# Editing a nanobody against a bacterial DUF4160 protein

The target is a bacterial DUF4160 domain-containing protein: MPTILNINGFRFVIWPSDHEPPHVHVFKGKGEAKVYIGSGEMAPSFVLIHDLTKREARQIWDIVAEHQNQLLNAWEGIHGNLDN

The starting binder is a nanobody, numbered sequentially along its chain: QVQLVESGGGPVEAGGSLRLSCAASGRTSSIQQFAWFRQAPGKEREFLSVLNWKTGSTSIADSVKGRFTMSRDPAKITVYLQMNGLKPEDTAVYYCAAVSIPFVGAERYSKYFDDWGQGTQVTVSS

Co-folded model of the target and the binder:
Amino acid sequence: MPTILNINGFRFVIWPSDHEPPHVHVFKGKGEAKVYIGSGEMAPSFVLIHDLTKREARQIWDIVAEHQNQLLNAWEGIHGNLDN
Amino acid sequence: QVQLVESGGGPVEAGGSLRLSCAASGRTSSIQQFAWFRQAPGKEREFLSVLNWKTGSTSIADSVKGRFTMSRDPAKITVYLQMNGLKPEDTAVYYCAAVSIPFVGAERYSKYFDDWGQGTQVTVSS
């Protein structure tokens, strides 16, 4: 399971079996989120949140927004889709 | 910090219409979504509508689709809820909320909204 980022106890994972649009799975303890990464002027958005606090959701969003290009590059590297 | 002030509630007869307003002030540049919720006495808070502040696109809960419409005035940093064909079961306190994190399916994630207005009462008589 390729971990792309590990920050503040959050693991950011992109699975090879995932499908578009580009997204990242986030884990901390029992907590889980799925976040559309966005691109350019499109901000990240939460698709799913389980067992995470409001503060943790804020932290996750800030990290995805800050590392948006890195996460998109990782998605493309794993899924090989350069035309989108 | 964002302050939200709802207005436009009040008594109305069944079949009537009301337009609610929610004006935002303070640190409004970070707002990504506005939403309308309502809560009737003894019931859980119910999602009604969400508006993406950056695009203007909206989503309406199935229970009120066709009767309620959400809109915005970017110059006034204000969102509206137009309510038509009102029924006694629409009686509730209506809340405006704002969040700096966008959600797909915002109806499931009200506990993550950062800022809430004090609410405005809508009372629909039969």
């Amino acid at each position: 399971m390729p971990t792309i980022l590990n920050i503040n106890g959050f693991r950011f994972v992109i699975w090879p079996s995932d499908h578009e649009p580009p997204h990242v799975h986030v884990f901390k303890g029992k907590g889980e989120a799925k976040v559309y990464i966005g691109s350019g002027e499109m901000a990240p958005s939460f698709v799913l949140i389980h067992d995470l606090t409001k503060r943790e959701a804020r932290q996750i969003w800030d990290i995805v927004a800050e590392h948006q290009n890195q996460l998109l590059n990782a998605w493309e590297g794993i899924h090989g889709n350069l035309d989108n | 910090q964002v302050q939200l002030v709802e207005s436009g509630g009040g008594p109305v007869e069944a079949g009537g219409s009301l337009r609610l307003s929610c004006a935002a002030s303070g640190r409004t540049s970070s707002i990504q979504q506005f939403a309308w919720f309502r809560q009737a006495p003894g019931k859980e808070r119910e999602f009604l509508s969400v508006l993406n502040w950056k695009t203007g696109s909206t989503s309406i809960a199935d229970s009120v689709k066709g009767r309620f419409t959400m809109s915005r005035d970017p110059a006034k940093i204000t969102v509206y809820l137009q309510m038509n064909g009102l029924k006694p079961e629409d009686t509730a306190v209506y809340y405006c909320a704002a969040v700096s994190i966008p959600f797909v399916g915002a109806e499931r994630y009200s506990k993550y909204f950062d800022d809430w207005g004090q609410g405005t009462q809508v009372t629909v008589s039969s």

Every structure and outcome here is a computer prediction, not a lab measurement.

1. The Ile31→Leu substitution is predicted to be neutral for affinity. Neither side chain makes a lasting contact with the target from this spot in the binder's CDR1 loop, so moving a methyl branch probably goes unnoticed. The starting design remains the running best.

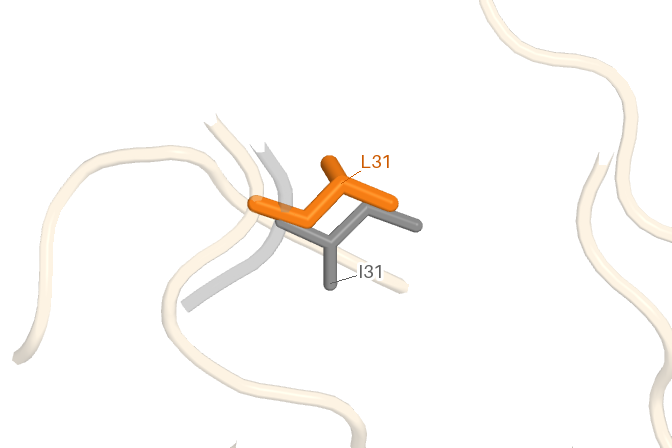
Ile31→Leu, with the old side chain gray and the new one orange; target residues, otherwise blue, are too distant to appear. Dashes in these pictures mark polar contacts in a single prediction; the text counts only contacts that most of the models share.

2. The Arg108→Asn variant is expected to bind about equally well. In the binder's CDR3 loop, Arg108 only grazes target Val47, and the shorter, uncharged asparagine has no stable contact. There seems to be little to lose, and the edit is not kept.

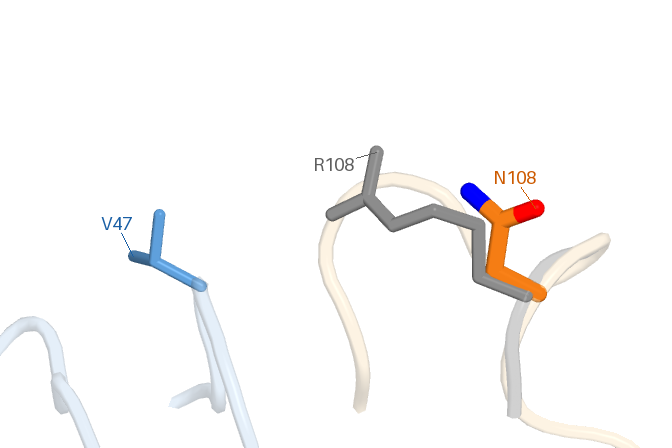
Arg108→Asn beside target Val47.

3. Introduced into CDR3, Tyr112→Gln is a large setback for predicted binding. The tyrosine rests against target Ile49, Thr53, Lys54 and Ala57 and hydrogen-bonds to the backbone of Leu52. With glutamine, the binder cannot be placed reliably, perhaps because a flexible amide cannot replace the broad ring. Tyr112 stays.

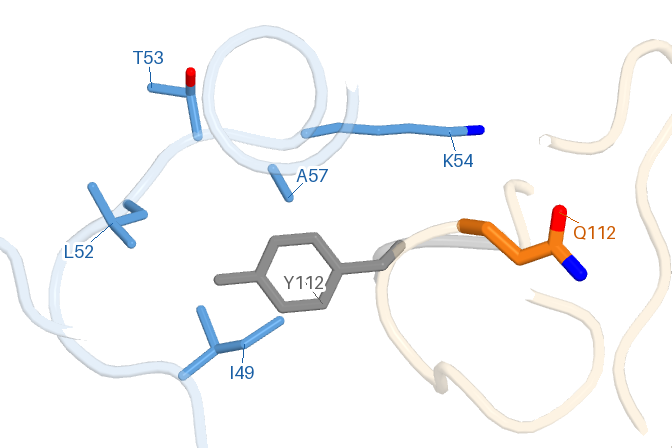
Tyr112→Gln with target Ile49, Leu52, Thr53, Lys54 and Ala57.

4. After Thr28→Ala and Pro102→Leu together, modelled binding is better than that of the running best. Position 28, in CDR1, has no steady contact either way. In CDR3, Leu102 keeps proline's packing against target Ser45 and its backbone hydrogen bond with Phe46, but loses the contact with Trp61. Removing proline's ring may let the loop settle more comfortably, though neither edit can be credited alone. Both carry forward.

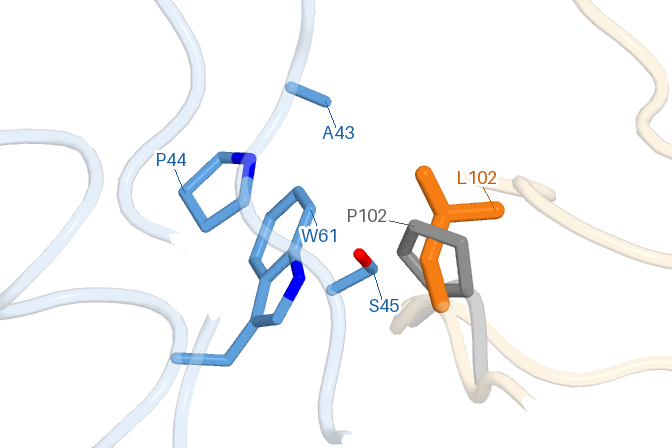
Pro102→Leu with target Ala43, Pro44, Ser45 and Trp61.

5. Leu102→Phe, compared with the running best, is predicted to reduce affinity. Phenylalanine retains the contacts with target Ser45 and Phe46 and also reaches Trp61, so the contacts alone do not explain the decline. A bulky, rigid ring may fit awkwardly here, and leucine stays.

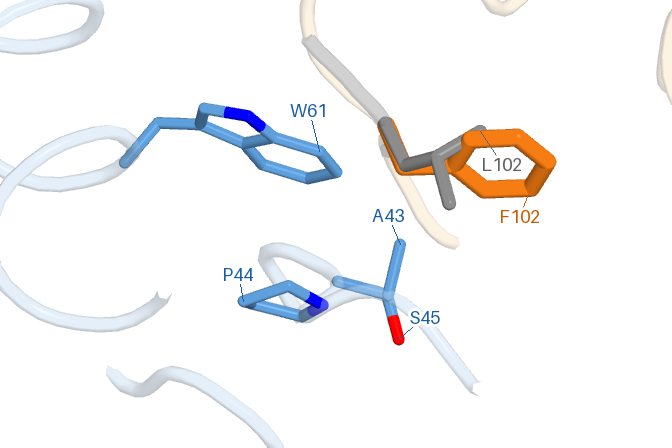
Leu102→Phe near target Ala43, Pro44, Ser45 and Trp61.

6. The Asp114→His substitution in CDR3 sharply reduces computed affinity. Aspartate only brushes target Lys54, yet the histidine variant has no dependable bound structure. The acid may complement the nearby positive charges of target Lys54 and Arg58, or help shape its own loop. The edit is dropped.

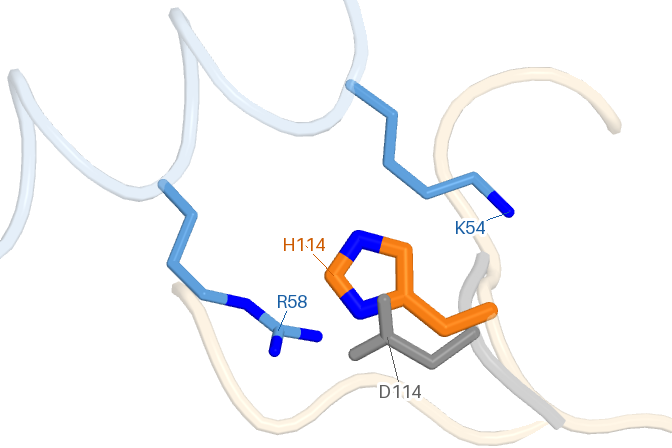
Asp114→His overlaid on the earlier design's pose, with target Lys54 and Arg58.

7. The Arg108→Ser variant is predicted to bind about as well as the running best. By now Arg108 donates a hydrogen bond to the backbone of target Val47, whereas serine makes no persistent contact. That bond appears dispensable, but with nothing gained, arginine stays.

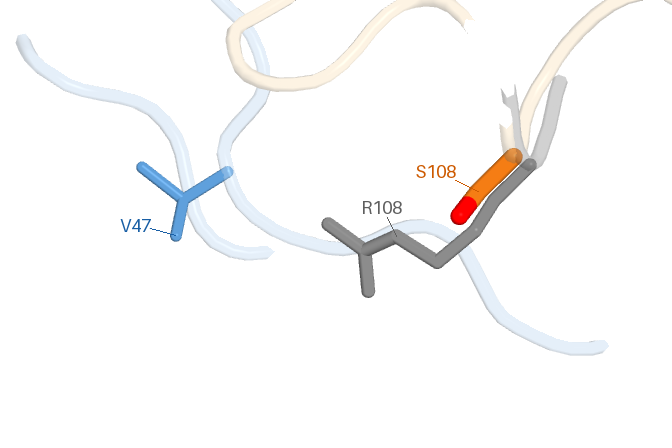
Arg108→Ser next to target Val47.

8. Introduced together, Arg108→Lys and Asp114→Glu are a major setback for modelled binding. The old residues bond to target Val47 and lightly touch target Lys54, respectively, while the variant's placement is uncertain. Both edits preserve charge, so charge alone is not enough. Earlier tolerance at 108 points suspicion at the longer acid at 114, although this pair cannot prove it. Neither is kept.

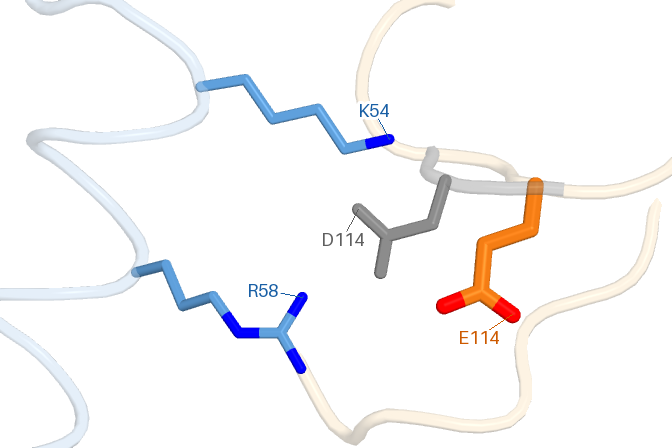
Asp114→Glu with target Lys54 and Arg58.

9. Predicted binding after Gly105→Phe is better than that of the running best. This CDR3 glycine has no regular contact, while the new ring skims target Phe46 and Val47. Elsewhere, binder Tyr112 loses its packing against target Thr53. Covering more of the hydrophobic strand may help, though such light contacts are only a partial explanation. Phe105 carries forward.

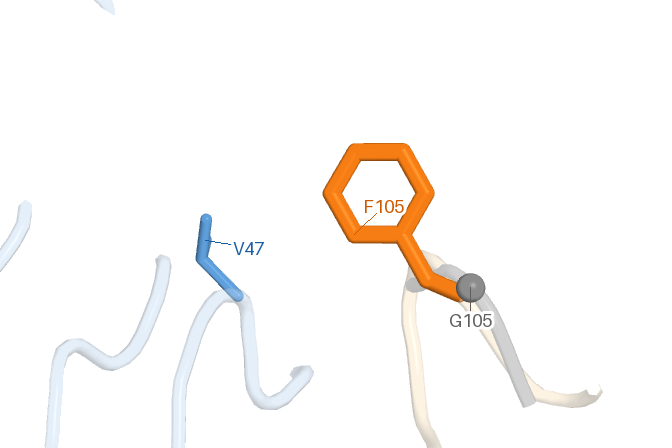
Gly105→Phe beside target Val47.

10. Tyr112→Asn, compared with the running best, is predicted to reduce affinity greatly. Tyrosine still lies against target Ile49, Lys54 and Ala57 and bonds to the Leu52 backbone, but asparagine yields no convincing complex. As with glutamine, a polar group without the ring seems insufficient, and the edit is discarded.

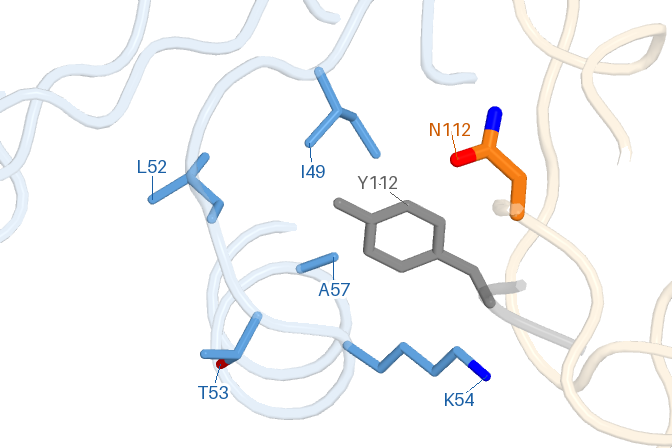
Tyr112→Asn among target Ile49, Leu52, Thr53, Lys54 and Ala57.

11. The Gln32→Trp substitution in CDR1 lowers expected affinity steeply. In the running best, glutamine leans on Trp61 of the target's helix. With tryptophan, no clear binding arrangement emerges, possibly because the large indole crowds the interface or the binder's own loops. Gln32 stays.

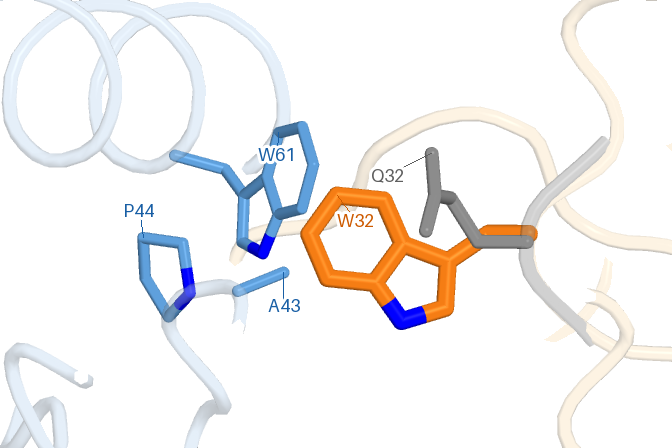
Gln32→Trp overlaid on the earlier design's pose, with target Ala43, Pro44 and Trp61.

12. The Phe103→Leu variant is predicted to bind better. This CDR3 phenylalanine sits against target Phe46 and Ile49, whereas leucine only just reaches them, so the contacts do not account for the gain. A smaller hydrophobic side chain might let its neighbors seat better. The variant becomes the running best.

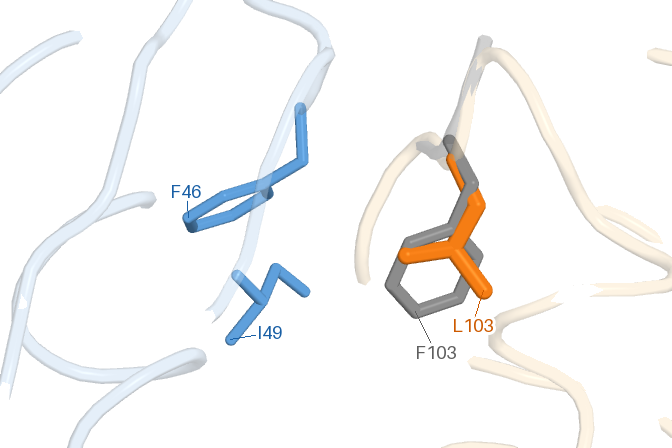
Phe103→Leu with target Phe46 and Ile49.

13. Introduced into this binder, Tyr112→Ile is a setback for computed binding. Isoleucine holds on to target Ile49 but gives up Lys54, Ala57 and the hydrogen bond to Leu52. A short hydrophobic side chain apparently does only part of tyrosine's job, lacking both its reach and its hydroxyl. Tyrosine is retained.

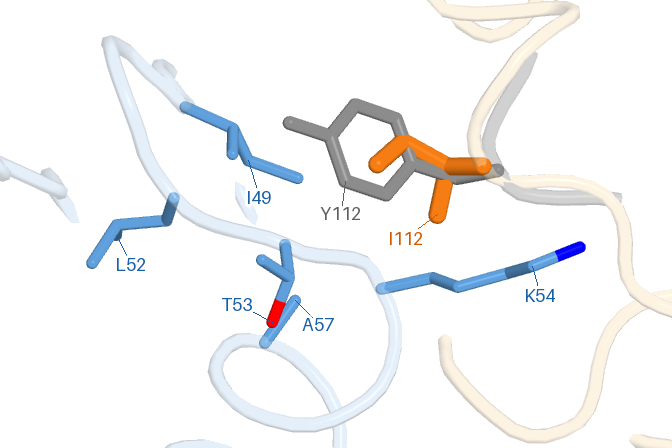
Tyr112→Ile near target Ile49, Leu52, Thr53, Lys54 and Ala57.

14. After Ser100→Arg and Tyr112→Thr, both in CDR3, predicted binding is far worse than that of the running best. Serine hydrogen-bonds to target Arg58, and tyrosine engages target Ile49, Leu52, Lys54 and Ala57. The variant cannot be positioned with confidence. Arginine could repel Arg58, and threonine is probably too small to stand in for the ring, but the effects cannot be separated. Both edits are dropped.

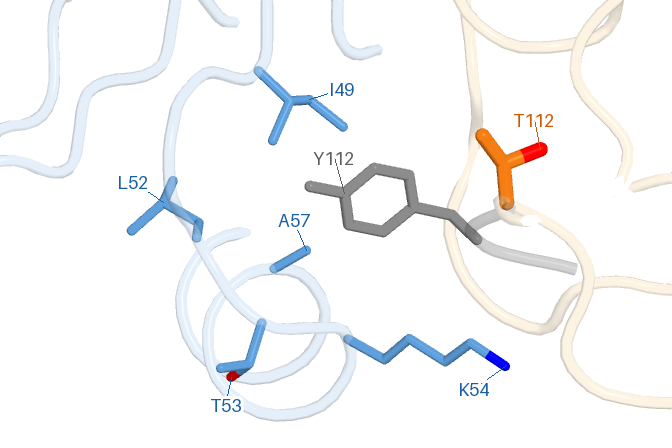
Tyr112→Thr overlaid on the earlier design's pose, with target Ile49, Leu52, Thr53, Lys54 and Ala57.

15. Phe113→Trp, compared with the running best, is predicted to weaken affinity severely. This CDR3 residue bonds to target Lys54 through its backbone, which tryptophan could also do in principle, yet the variant has no well-defined bound position. The contact leaves this unexplained, though the larger ring might disturb the loop's shape. Phe113 stays.

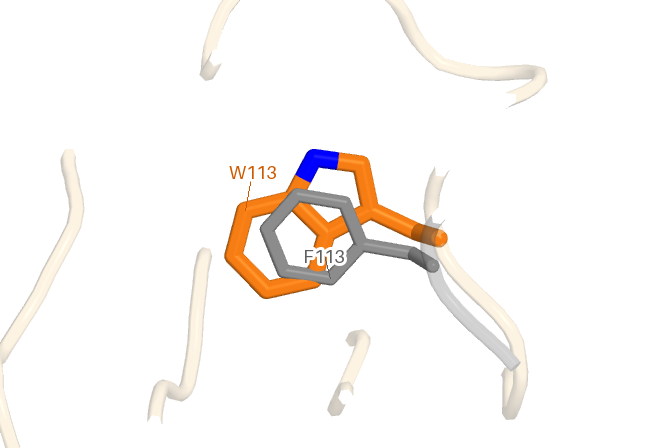
Phe113→Trp overlaid on the earlier design's pose, with no target residue near enough to draw.

16. The Leu102→Gly substitution is neutral for modelled affinity. Leucine now touches target Ala43, Pro44 and Ser45. Glycine loses that packing but keeps the backbone hydrogen bond with target Phe46, and the binder's own Lys54 gains a contact with target Glu41. The backbone bond may be what matters most here, or the new contact may compensate. Leucine is retained.

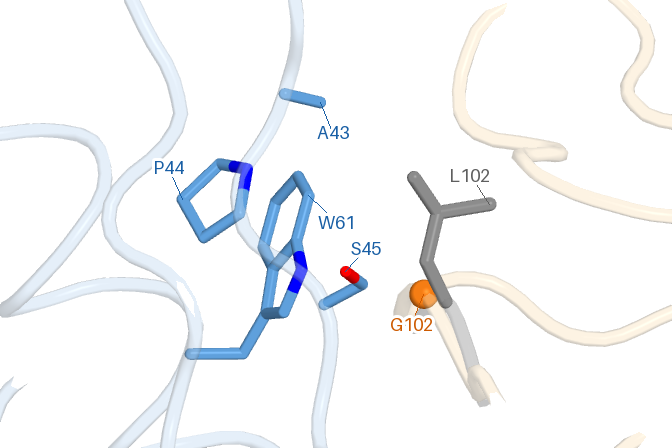
Leu102→Gly with target Ala43, Pro44, Ser45 and Trp61.

17. The Tyr109→Arg variant is expected to bind far worse. This CDR3 tyrosine covers target Leu48 and Ile49 and hydrogen-bonds to the Ile49 backbone. Arginine gives no trustworthy complex, plausibly because a flexible, charged side chain suits this hydrophobic patch poorly. The edit is not kept.

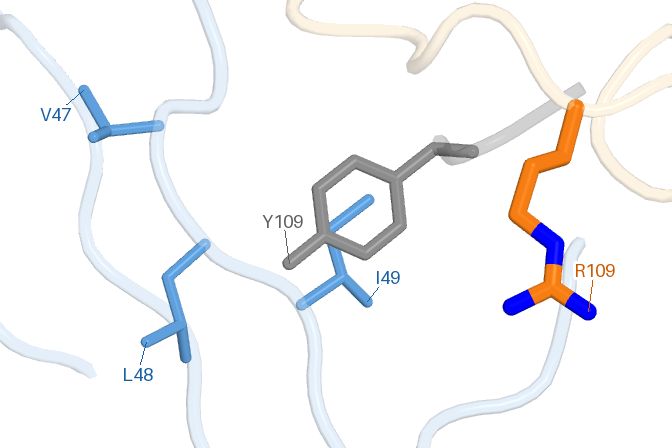
Tyr109→Arg overlaid on the earlier design's pose, with target Val47, Leu48 and Ile49.

The overall best is variant 12, which carries Thr28→Ala, Pro102→Leu, Phe103→Leu and Gly105→Phe. Its interface is modelled with confidence, and it is predicted to bind far better than the starting design.

Its sequence is: QVQLVESGGGPVEAGGSLRLSCAASGRASSIQQFAWFRQAPGKEREFLSVLNWKTGSTSIADSVKGRFTMSRDPAKITVYLQMNGLKPEDTAVYYCAAVSILLVFAERYSKYFDDWGQGTQVTVSS

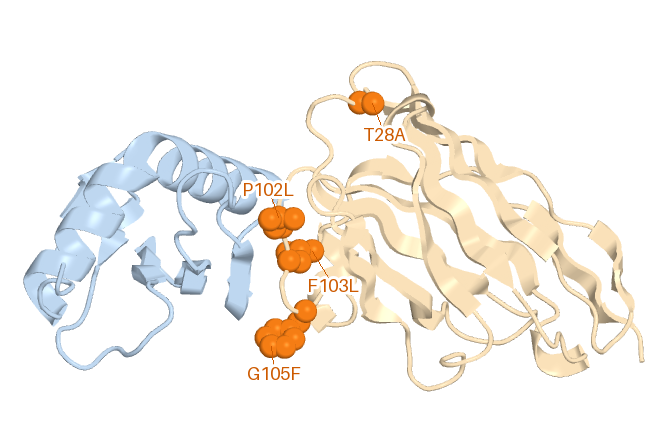
The final complex, with the target pale blue, the binder pale orange and side chains that differ from the start as orange spheres.

The predictions favor a binder whose CDR3 runs along the target's strand from Ser45 to Ile49. Binder Leu102 and Val104 form backbone hydrogen bonds with target Phe46, surrounded by hydrophobic side chains. Binder Ile101 meets target Phe46, Arg58 and Trp61, while binder Val104 meets target Tyr36, Ser45, Phe46 and Val47, although no variant tests either position. In the same loop, leucine is favored over phenylalanine at 103, and phenylalanine over glycine at 105, where the ring ends up against target Val47. Position 102 accepts leucine or glycine more readily than phenylalanine.

They also favor tyrosine at binder positions 109 and 112, where each combines ring packing around target Ile49 with a hydrogen bond to the target's backbone. Toward the target's helix, the favored design keeps a small hydrogen-bonding serine at 100 facing Arg58, glutamine at 32 against Trp61, and phenylalanine at 113 and aspartate at 114 beside Lys54. Binder positions 31 and 108 tolerate the single edits tried.

The changes to avoid in the binder are nonaromatic replacements for either tyrosine, tryptophan at 32 or 113, and histidine, or possibly even glutamate, at 114. As Asp114 shows, a residue that hardly contacts the target can still matter greatly to predicted binding.